# Mutating a minibinder against a NIPSNAP domain-containing protein

The surface covered by this 63-residue minibinder lies on a NIPSNAP domain-containing protein from Prolixibacteraceae. It comprises a helical stretch, the loop that follows and nearby strand residues. Structures and binding effects described here are all predictions, and none has been measured.

Target sequence: MKELIGNTFNAALSKNNNMECYIELWKEKEIWKKLPKNEKESYLNQIGPHMAELLGKDVEIVGWGTNKPSTVNRAEFDFFAVWKFPDCETMEEFETAIATAGWYNYFSQINVSGELVSPEDVIRKMIY

Starting binder: MVSEGLKEFLEKLENGEVLKPQAKIVLAFVRVFAEDHPDIPEYKYIERKAEEFLAEKEKEEAQ

Computed backbone of the complex, before any changes:
């Protein structure tokens, strides 16, 4: 059992050990704020299913949230979403689809993306 | 009022063609629309079907 657990862990690391993390931070543009409620809903009704079609079985929705106003060194955005993608190709397809759907006409957004690694790996990069 | 995309999602859901993350994201949108539009029963129907699907998937993964 102990050896099997060790071998399973190593196999997982060698096959597909690193997800791509993708973080969206956005806020509403004036053009969105001025839309009537029904037009906002109409757009979001289309976005939901389009977003869903891009989500393969290994895509993970970590969570969405509201950016707390009192956060130290706060990003100047009001909403966030955190995603995990199985590979860069899937993440890039999602990015392209968001732009093509006209999201950036309505929302100002910045993104953060990168391979999830150990804290050790990050600390080593910071030192060396 | 219900978009063509939501109608297509429901059809796929009933045909077993929907993945767990897809249902999760659609459910998030539909819960809001159902709350705001009780006069459009299709939103509540899709919400219930998506919730039932997700509950069944969670049960399968626990086994």
């Amino acid at each position: 059992m102990k050896e099997l657990i060790g071998n399973t862990f190593n196999a997982a690391l060698s096959k597909n050990n690193n997800m791509e993390c993708y973080i969206e931070l956005w806020k509403e543009k004036e053009i969105w704020k001025k839309l009537p409620k029904n037009e906002k809903e109409s757009y979001l009704n289309q976005i939901g299913p389009h977003m869903a079609e891009l989500l393969g079985k290994d895509v993970e929705i970590v969570g969405w949230g509201t950016n707390k106003p009192s956060t130290v060194n706060r990003a100047e955005f009001d909403f966030f979403a955190v995603w995990k993608f199985p590979d860069c190709e899937t993440m890039e397809e999602f990015e392209t689809a968001i732009a093509t759907a006209g999201w950036y006409n309505y929302f100002s957004q910045i993104n953060v993306s990168g391979e999830l690694v150990s804290p050790e790996d990050v600390i080593r990069k910071m030192i060396y | 009022m219900v978009s063509e995309g939501l109608k297509e999602f429901l059809e796929k859901l009933e045909n077993g063609e929907v993945l767990k993350p897809q249902a999760k994201i659609v459910l998030a949108f539909v819960r809001v629309f159902a709350e705001d539009h009780p006069d459009i029963p299709e939103y509540k129907y899709i919400e219930r079907k998506a919730e039932e699907f997700l509950a069944e998937k969670e049960k399968e993964e626990a086994q």

Target residues are labelled as such, and all others belong to the binder. The starting binder is the first running best.

## Design 1

The mutations are L to Q at position 19, P to Y at 21 and Q to Y at 22. Loop residue L19 touches target G56 and K57. In helix 2, P21 touches target L55 and K57, and Q22 hydrogen-bonds to the backbone of target A52 and L55.

If these are introduced, the predicted verdict is severe impairment. No reliable pose emerges; two tyrosines may crowd the target loop.

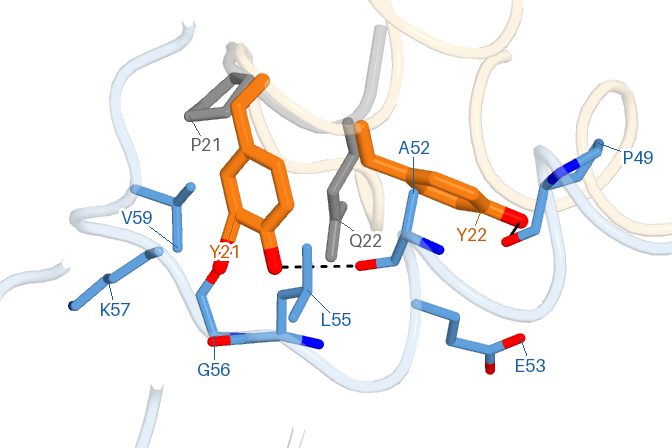
P to Y at 21 and Q to Y at 22 near target A52, L55 and K57, with old side chains gray, new ones orange and target residues blue. These views use one predicted model apiece and draw its polar contacts as dashes; a bond that most other predictions lack is treated as absent in the text.

## Design 2

This design changes F to I at position 29, F to E at 33 and Y to H at 43. In helix 2, F29 contacts target L44, I47, G48, M51 and W64, and F33 contacts target E41, L44 and N45. In helix 3, Y43 hydrogen-bonds to target N45.

In this variant, predicted recognition is poorer than in the running best. The pose is uncertain, but lost aromatic packing is a plausible cause.

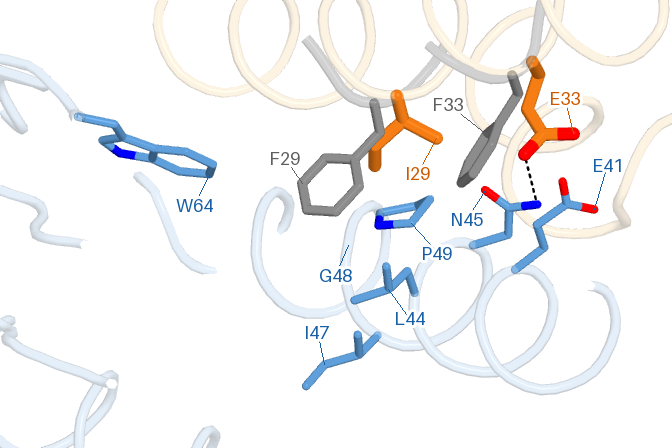
F to I at 29 and F to E at 33 near target E41, L44 and W64.

## Design 3

The mutations are G to W at position 5, K to R at 12 and Q to F at 22. In helix 1, G5 grazes target P49 and K12 forms a salt bridge with target E53. Q22 bonds to the target backbone.

The combination is notable for greatly weakening modelled binding. The binder cannot be placed confidently, though phenylalanine's inability to replace glutamine's hydrogen bonds may contribute.

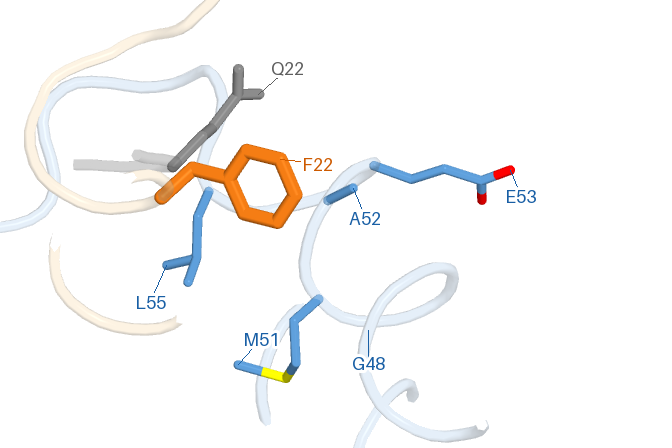
Q to F at 22 near target A52 and L55.

## Design 4

Here the mutations are L to V at position 6, L to F at 19 and F to Y at 29. L6 touches target P49, L19 the target loop, and F29 the patch around target L44 and W64.

Applied to this binder, they are predicted to be roughly neutral and are not kept. V6 makes only glancing contact, F19 retains the loop contacts, and Y29 keeps target L44 and G48. Gains elsewhere, including I25 against target W83, may offset the losses.

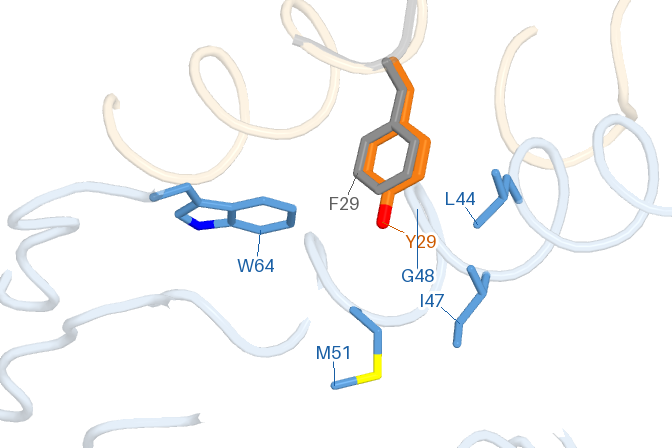
F to Y at 29 near target L44, G48 and W64.

## Design 5

This design changes L to S at position 6, F to I at 29 and F to D at 33. L6 rests on target P49, and both phenylalanines touch target L44.

With these introduced, the computed verdict is impairment. S6 skims target N45, I29 shifts to target N45, G48 and P49, and D33 hydrogen-bonds to target N45. That bond probably cannot repay the lost hydrophobic packing.

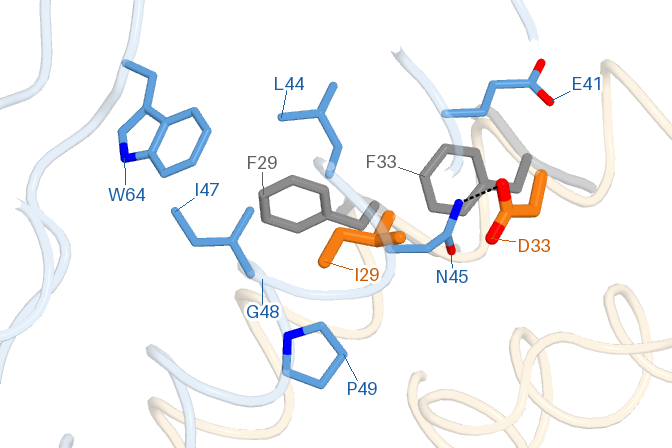
F to I at 29 and F to D at 33 near target L44, N45 and G48.

## Design 6

The mutations are D to N at position 36 and D to E at 39. D36, in helix 2, forms a salt bridge with target K37 but lies near negatively charged target E41. Loop residue D39 has no stable contact.

Predicted recognition improves, making this variant the running best. N36 hydrogen-bonds to target E41, while E39 stays uninvolved. Replacing repulsion with a hydrogen bond likely outweighs losing the salt bridge, although neither mutation is tested alone.

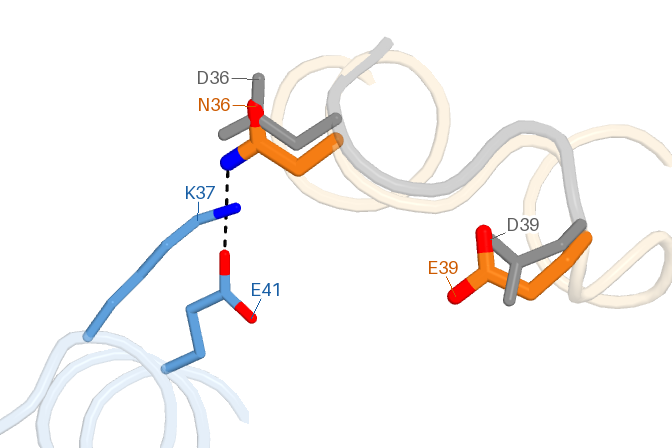
D to N at 36 and D to E at 39, with target K37 and E41.

## Design 7

This design changes S to L at position 3 and F to S at 33. Loop residue S3 hydrogen-bonds to target N45, and F33 covers target E41, L44 and N45.

The pair is of interest because it impairs modelled binding. L3 loses steady contact, and S33 bonds to target N45 while Y43 stops doing so. Lost packing, lost hydrogen bonds or both could be responsible.

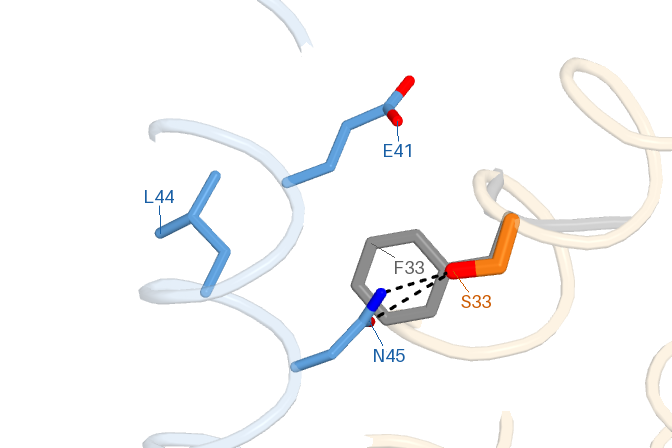
F to S at 33 near target E41, L44 and N45.

## Design 8

The mutations are G to A at position 5, I to F at 25 and E to Q at 56. G5 brushes target P49, and I25, in helix 2, contacts target M51, A52, L55, I61 and W64. E56, in helix 3, has no steady partner.

Together they are predicted to be beneficial, giving a new running best. A5 rests against target P49, F25 adds target G48 and W83, and Q56 remains free. The larger ring probably fills this hydrophobic pocket better, though A5 may share the credit.

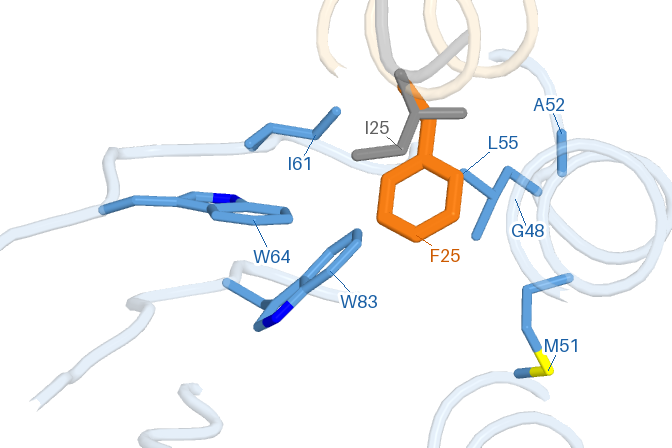
I to F at 25 among target M51, L55, I61, W64 and W83.

## Design 9

Here the mutations are S to A at position 3, L to Y at 19 and F to R at 25. S3 bonds to target N45, L19 touches the target loop, and F25 occupies the pocket.

If these are made, binding is expected to suffer greatly. No dependable pose results; the cost of burying arginine's charge is a likely factor.

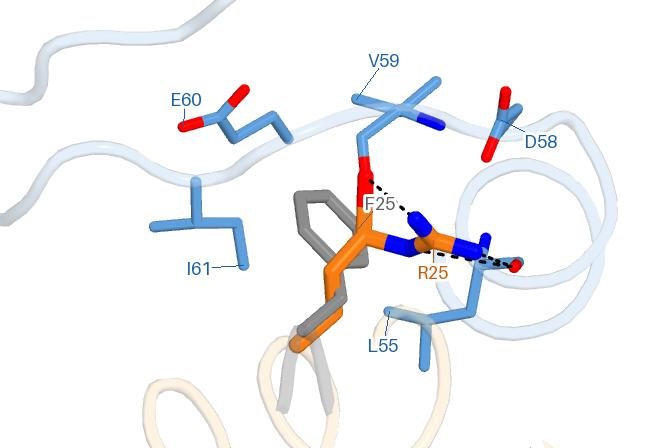
F to R at 25 with target L55, V59 and I61, the old binder overlaid on the new pose.

## Design 10

This design changes L to I at position 6, F to I at 33 and N to Y at 36. L6 touches target P49, F33 covers target E41, L44 and N45, and N36 bonds to target E41.

Predicted recognition is far poorer than in the running best. I6 touches target N45 and P49, but I33 keeps only target E41, Y36 disengages, and S3 releases target N45. These losses plausibly add up.

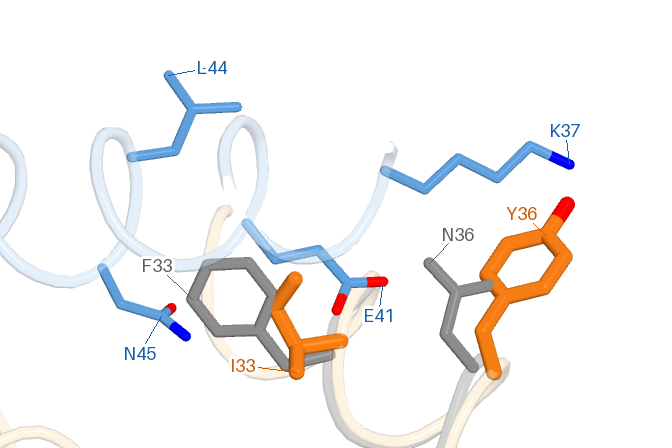
F to I at 33 and N to Y at 36 near target K37, E41 and L44.

## Design 11

The mutations are L to R at position 19, K to L at 24 and N to Y at 36. L19 touches target G56 and K57, K24 grazes target I61, and N36 bonds to target E41.

The set merits attention for sharply reducing predicted binding. R19 and L24 keep similar contacts, but Y36 loses the bond to target E41, and Q22 its bond to target L55. Those losses may explain the result, as may arginine's charge beside target K57.

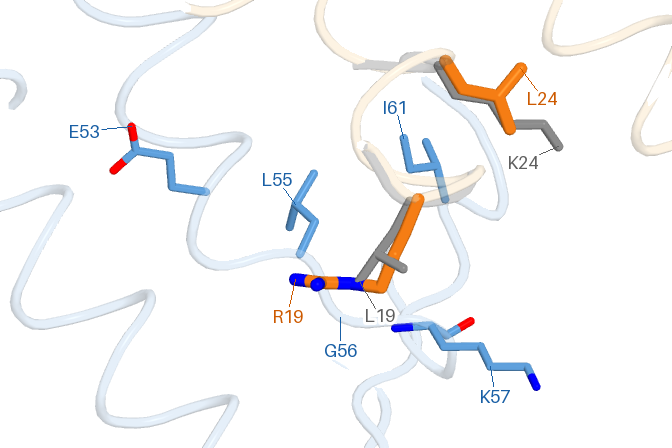
L to R at 19 and K to L at 24 near target G56, K57 and I61.

## Design 12

This design changes P to S at position 21, N to Y at 36 and H to N at 37. P21 touches target K57 and V59, while N36 and loop residue H37 bond to target E41.

These mutations are predicted to be highly detrimental. S21 bonds to the backbone of target G56, Y36 leans on target K37, and N37 still bonds to target E41. Y36 recurs in designs 10 and 11, casting suspicion on it without isolating it.

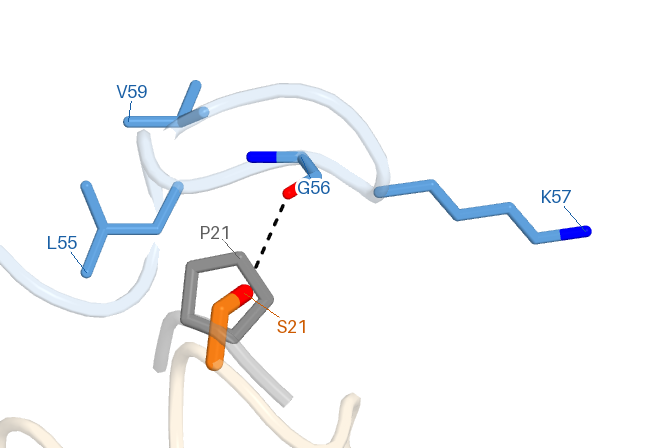
P to S at 21 near target G56, K57 and V59.

## Design 13

The mutations are E to K at position 8, P to L at 21 and Y to H at 43. E8 lies near like-charged target E53, P21 touches the target loop, and Y43 bonds to target N45.

With these introduced, the predicted verdict is little change, and the running best stands. K8 hardly reaches target E53, L21 contacts target L55, V59 and I61, and H43 preserves the hydrogen bond. Removing the repulsion apparently gains little in this combination.

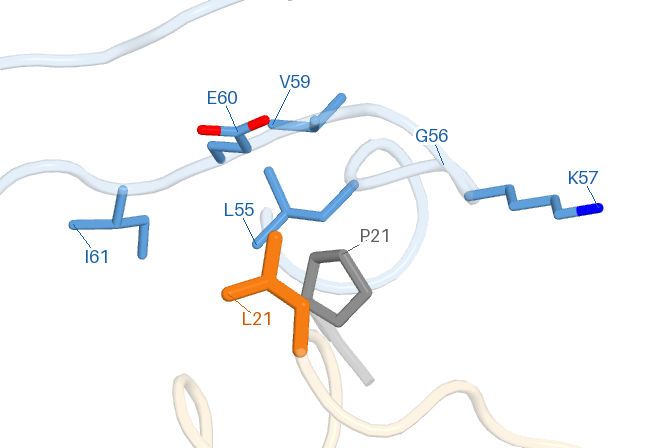
P to L at 21 near target L55, V59 and I61.

## Design 14

Here the mutations are M to H at position 1, F to V at 25 and F to P at 29. M1 skims target N45, F25 fills the pocket, and F29 touches target L44, G48 and W64.

Modelled recognition falls far below the running best. H1 and P29 lack stable contacts, V25 loses target G48, M51 and W64, and N36 loses its bond. Valine probably underfills the pocket, and proline may distort helix 2.

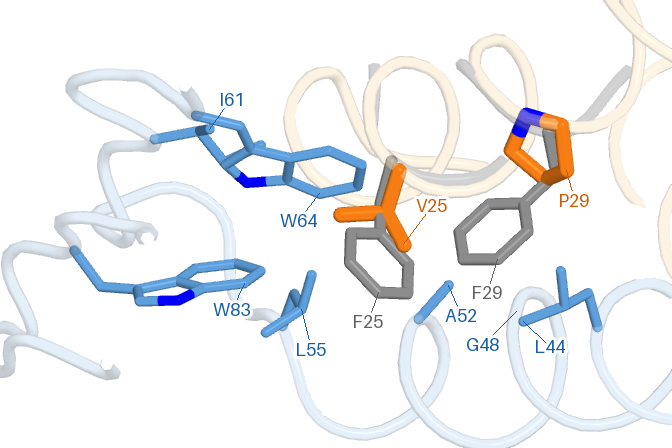
F to V at 25 and F to P at 29 near target L44, W64 and W83.

## Design 15

This design changes P to W at position 21 and N to R at 36. P21 touches target K57 and V59, and N36 bonds to target E41.

The pair is instructive because it severely impairs predicted binding. W21 contacts target A52, L55, D58 and V59 and bonds to the backbone of target K57. R36 forms a salt bridge with target E41. These gains do not explain the result, but tryptophan may displace its neighbours, since Q22 and F25 lose packing against target L55.

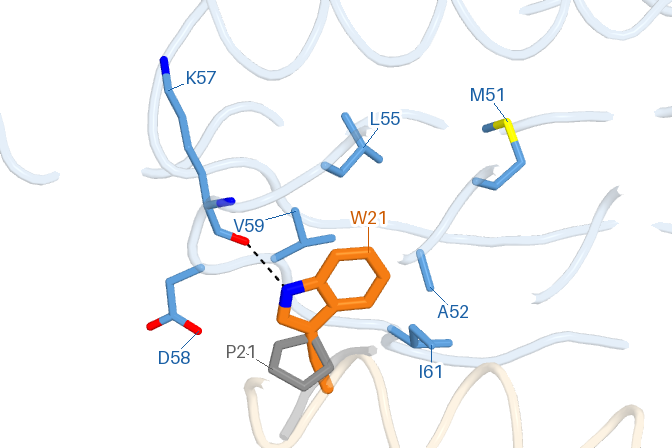
P to W at 21 near target A52, L55, D58 and V59.

## Design 16

The mutations are A to P at position 28, H to N at 37 and E to L at 42. A28 in helix 2 and E42 in helix 3 lack steady contacts, while H37 touches and bonds to target E41.

Applied together, they are predicted to benefit binding and are carried forward. N37 keeps the hydrogen bond, P28 and L42 remain unengaged, and Q22 loses its bond to target A52. The contacts leave this improvement unexplained.

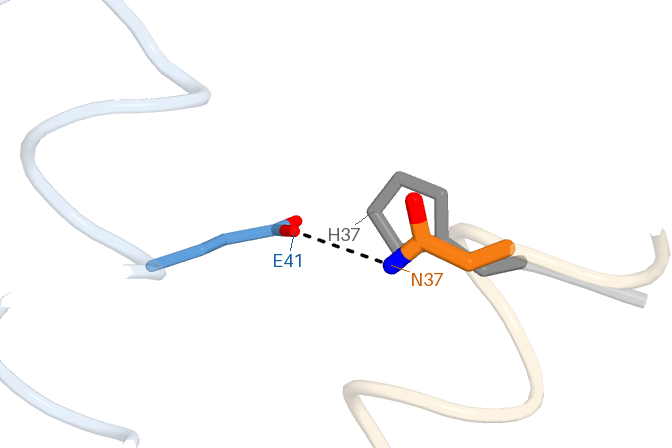
H to N at 37 beside target E41.

## Design 17

This design changes E to Y at position 8, F to H at 25 and F to P at 29. E8 lies near target E53, and both phenylalanines contact target G48 and W64.

If these are introduced, the computed verdict is severe impairment. The pose is unresolved, plausibly because a polar ring and a proline cannot replace the central hydrophobic packing.

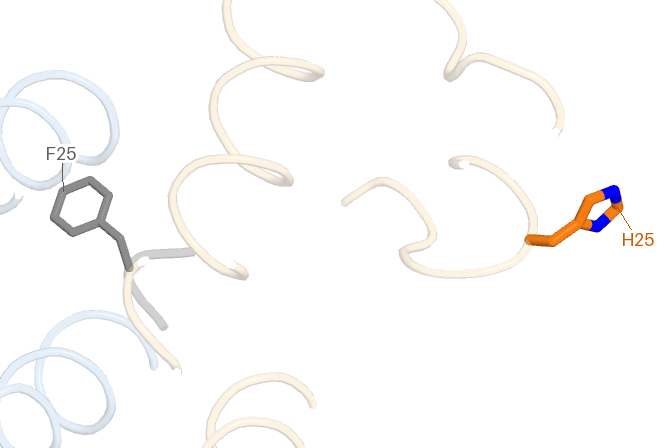
F to H at 25, with the old binder overlaid on the new pose.

## What the target wants from a binder

The overall best is design 16, which inherits the mutations of designs 6 and 8. It has a confidently modelled interface and is predicted to bind far better than the start.

Final binder: MVSEALKEFLEKLENGEVLKPQAKFVLPFVRVFAENNPEIPLYKYIERKAEEFLAQKEKEEAQ

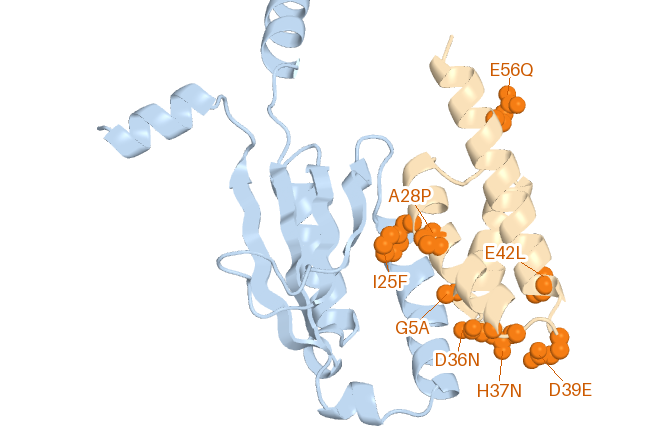
The final complex, with the target pale blue, the binder pale orange and side chains that differ from the start as orange spheres.

The predictions favor aromatic side chains along helix 2: F25 in the pocket lined by target M51, L55, I61, W64 and W83, with F29 and F33 over target L44. Tyrosine appears tolerable at 29. Around this core they favor neutral hydrogen-bonding groups: Q22 for the backbone of target L55, S3 and Y43 for target N45, and N36 and N37 for target E41. Nonpolar residues suit the target loop, namely leucine or phenylalanine at 19 and proline or leucine at 21. A5 and L6 cover target P49.

The predictions disfavor small or polar residues at 25, proline or isoleucine at 29, loss of the ring at 33, aromatics at 21 or 22, and tyrosine or arginine at 36. Because every design combines mutations, each single-position preference remains an inference.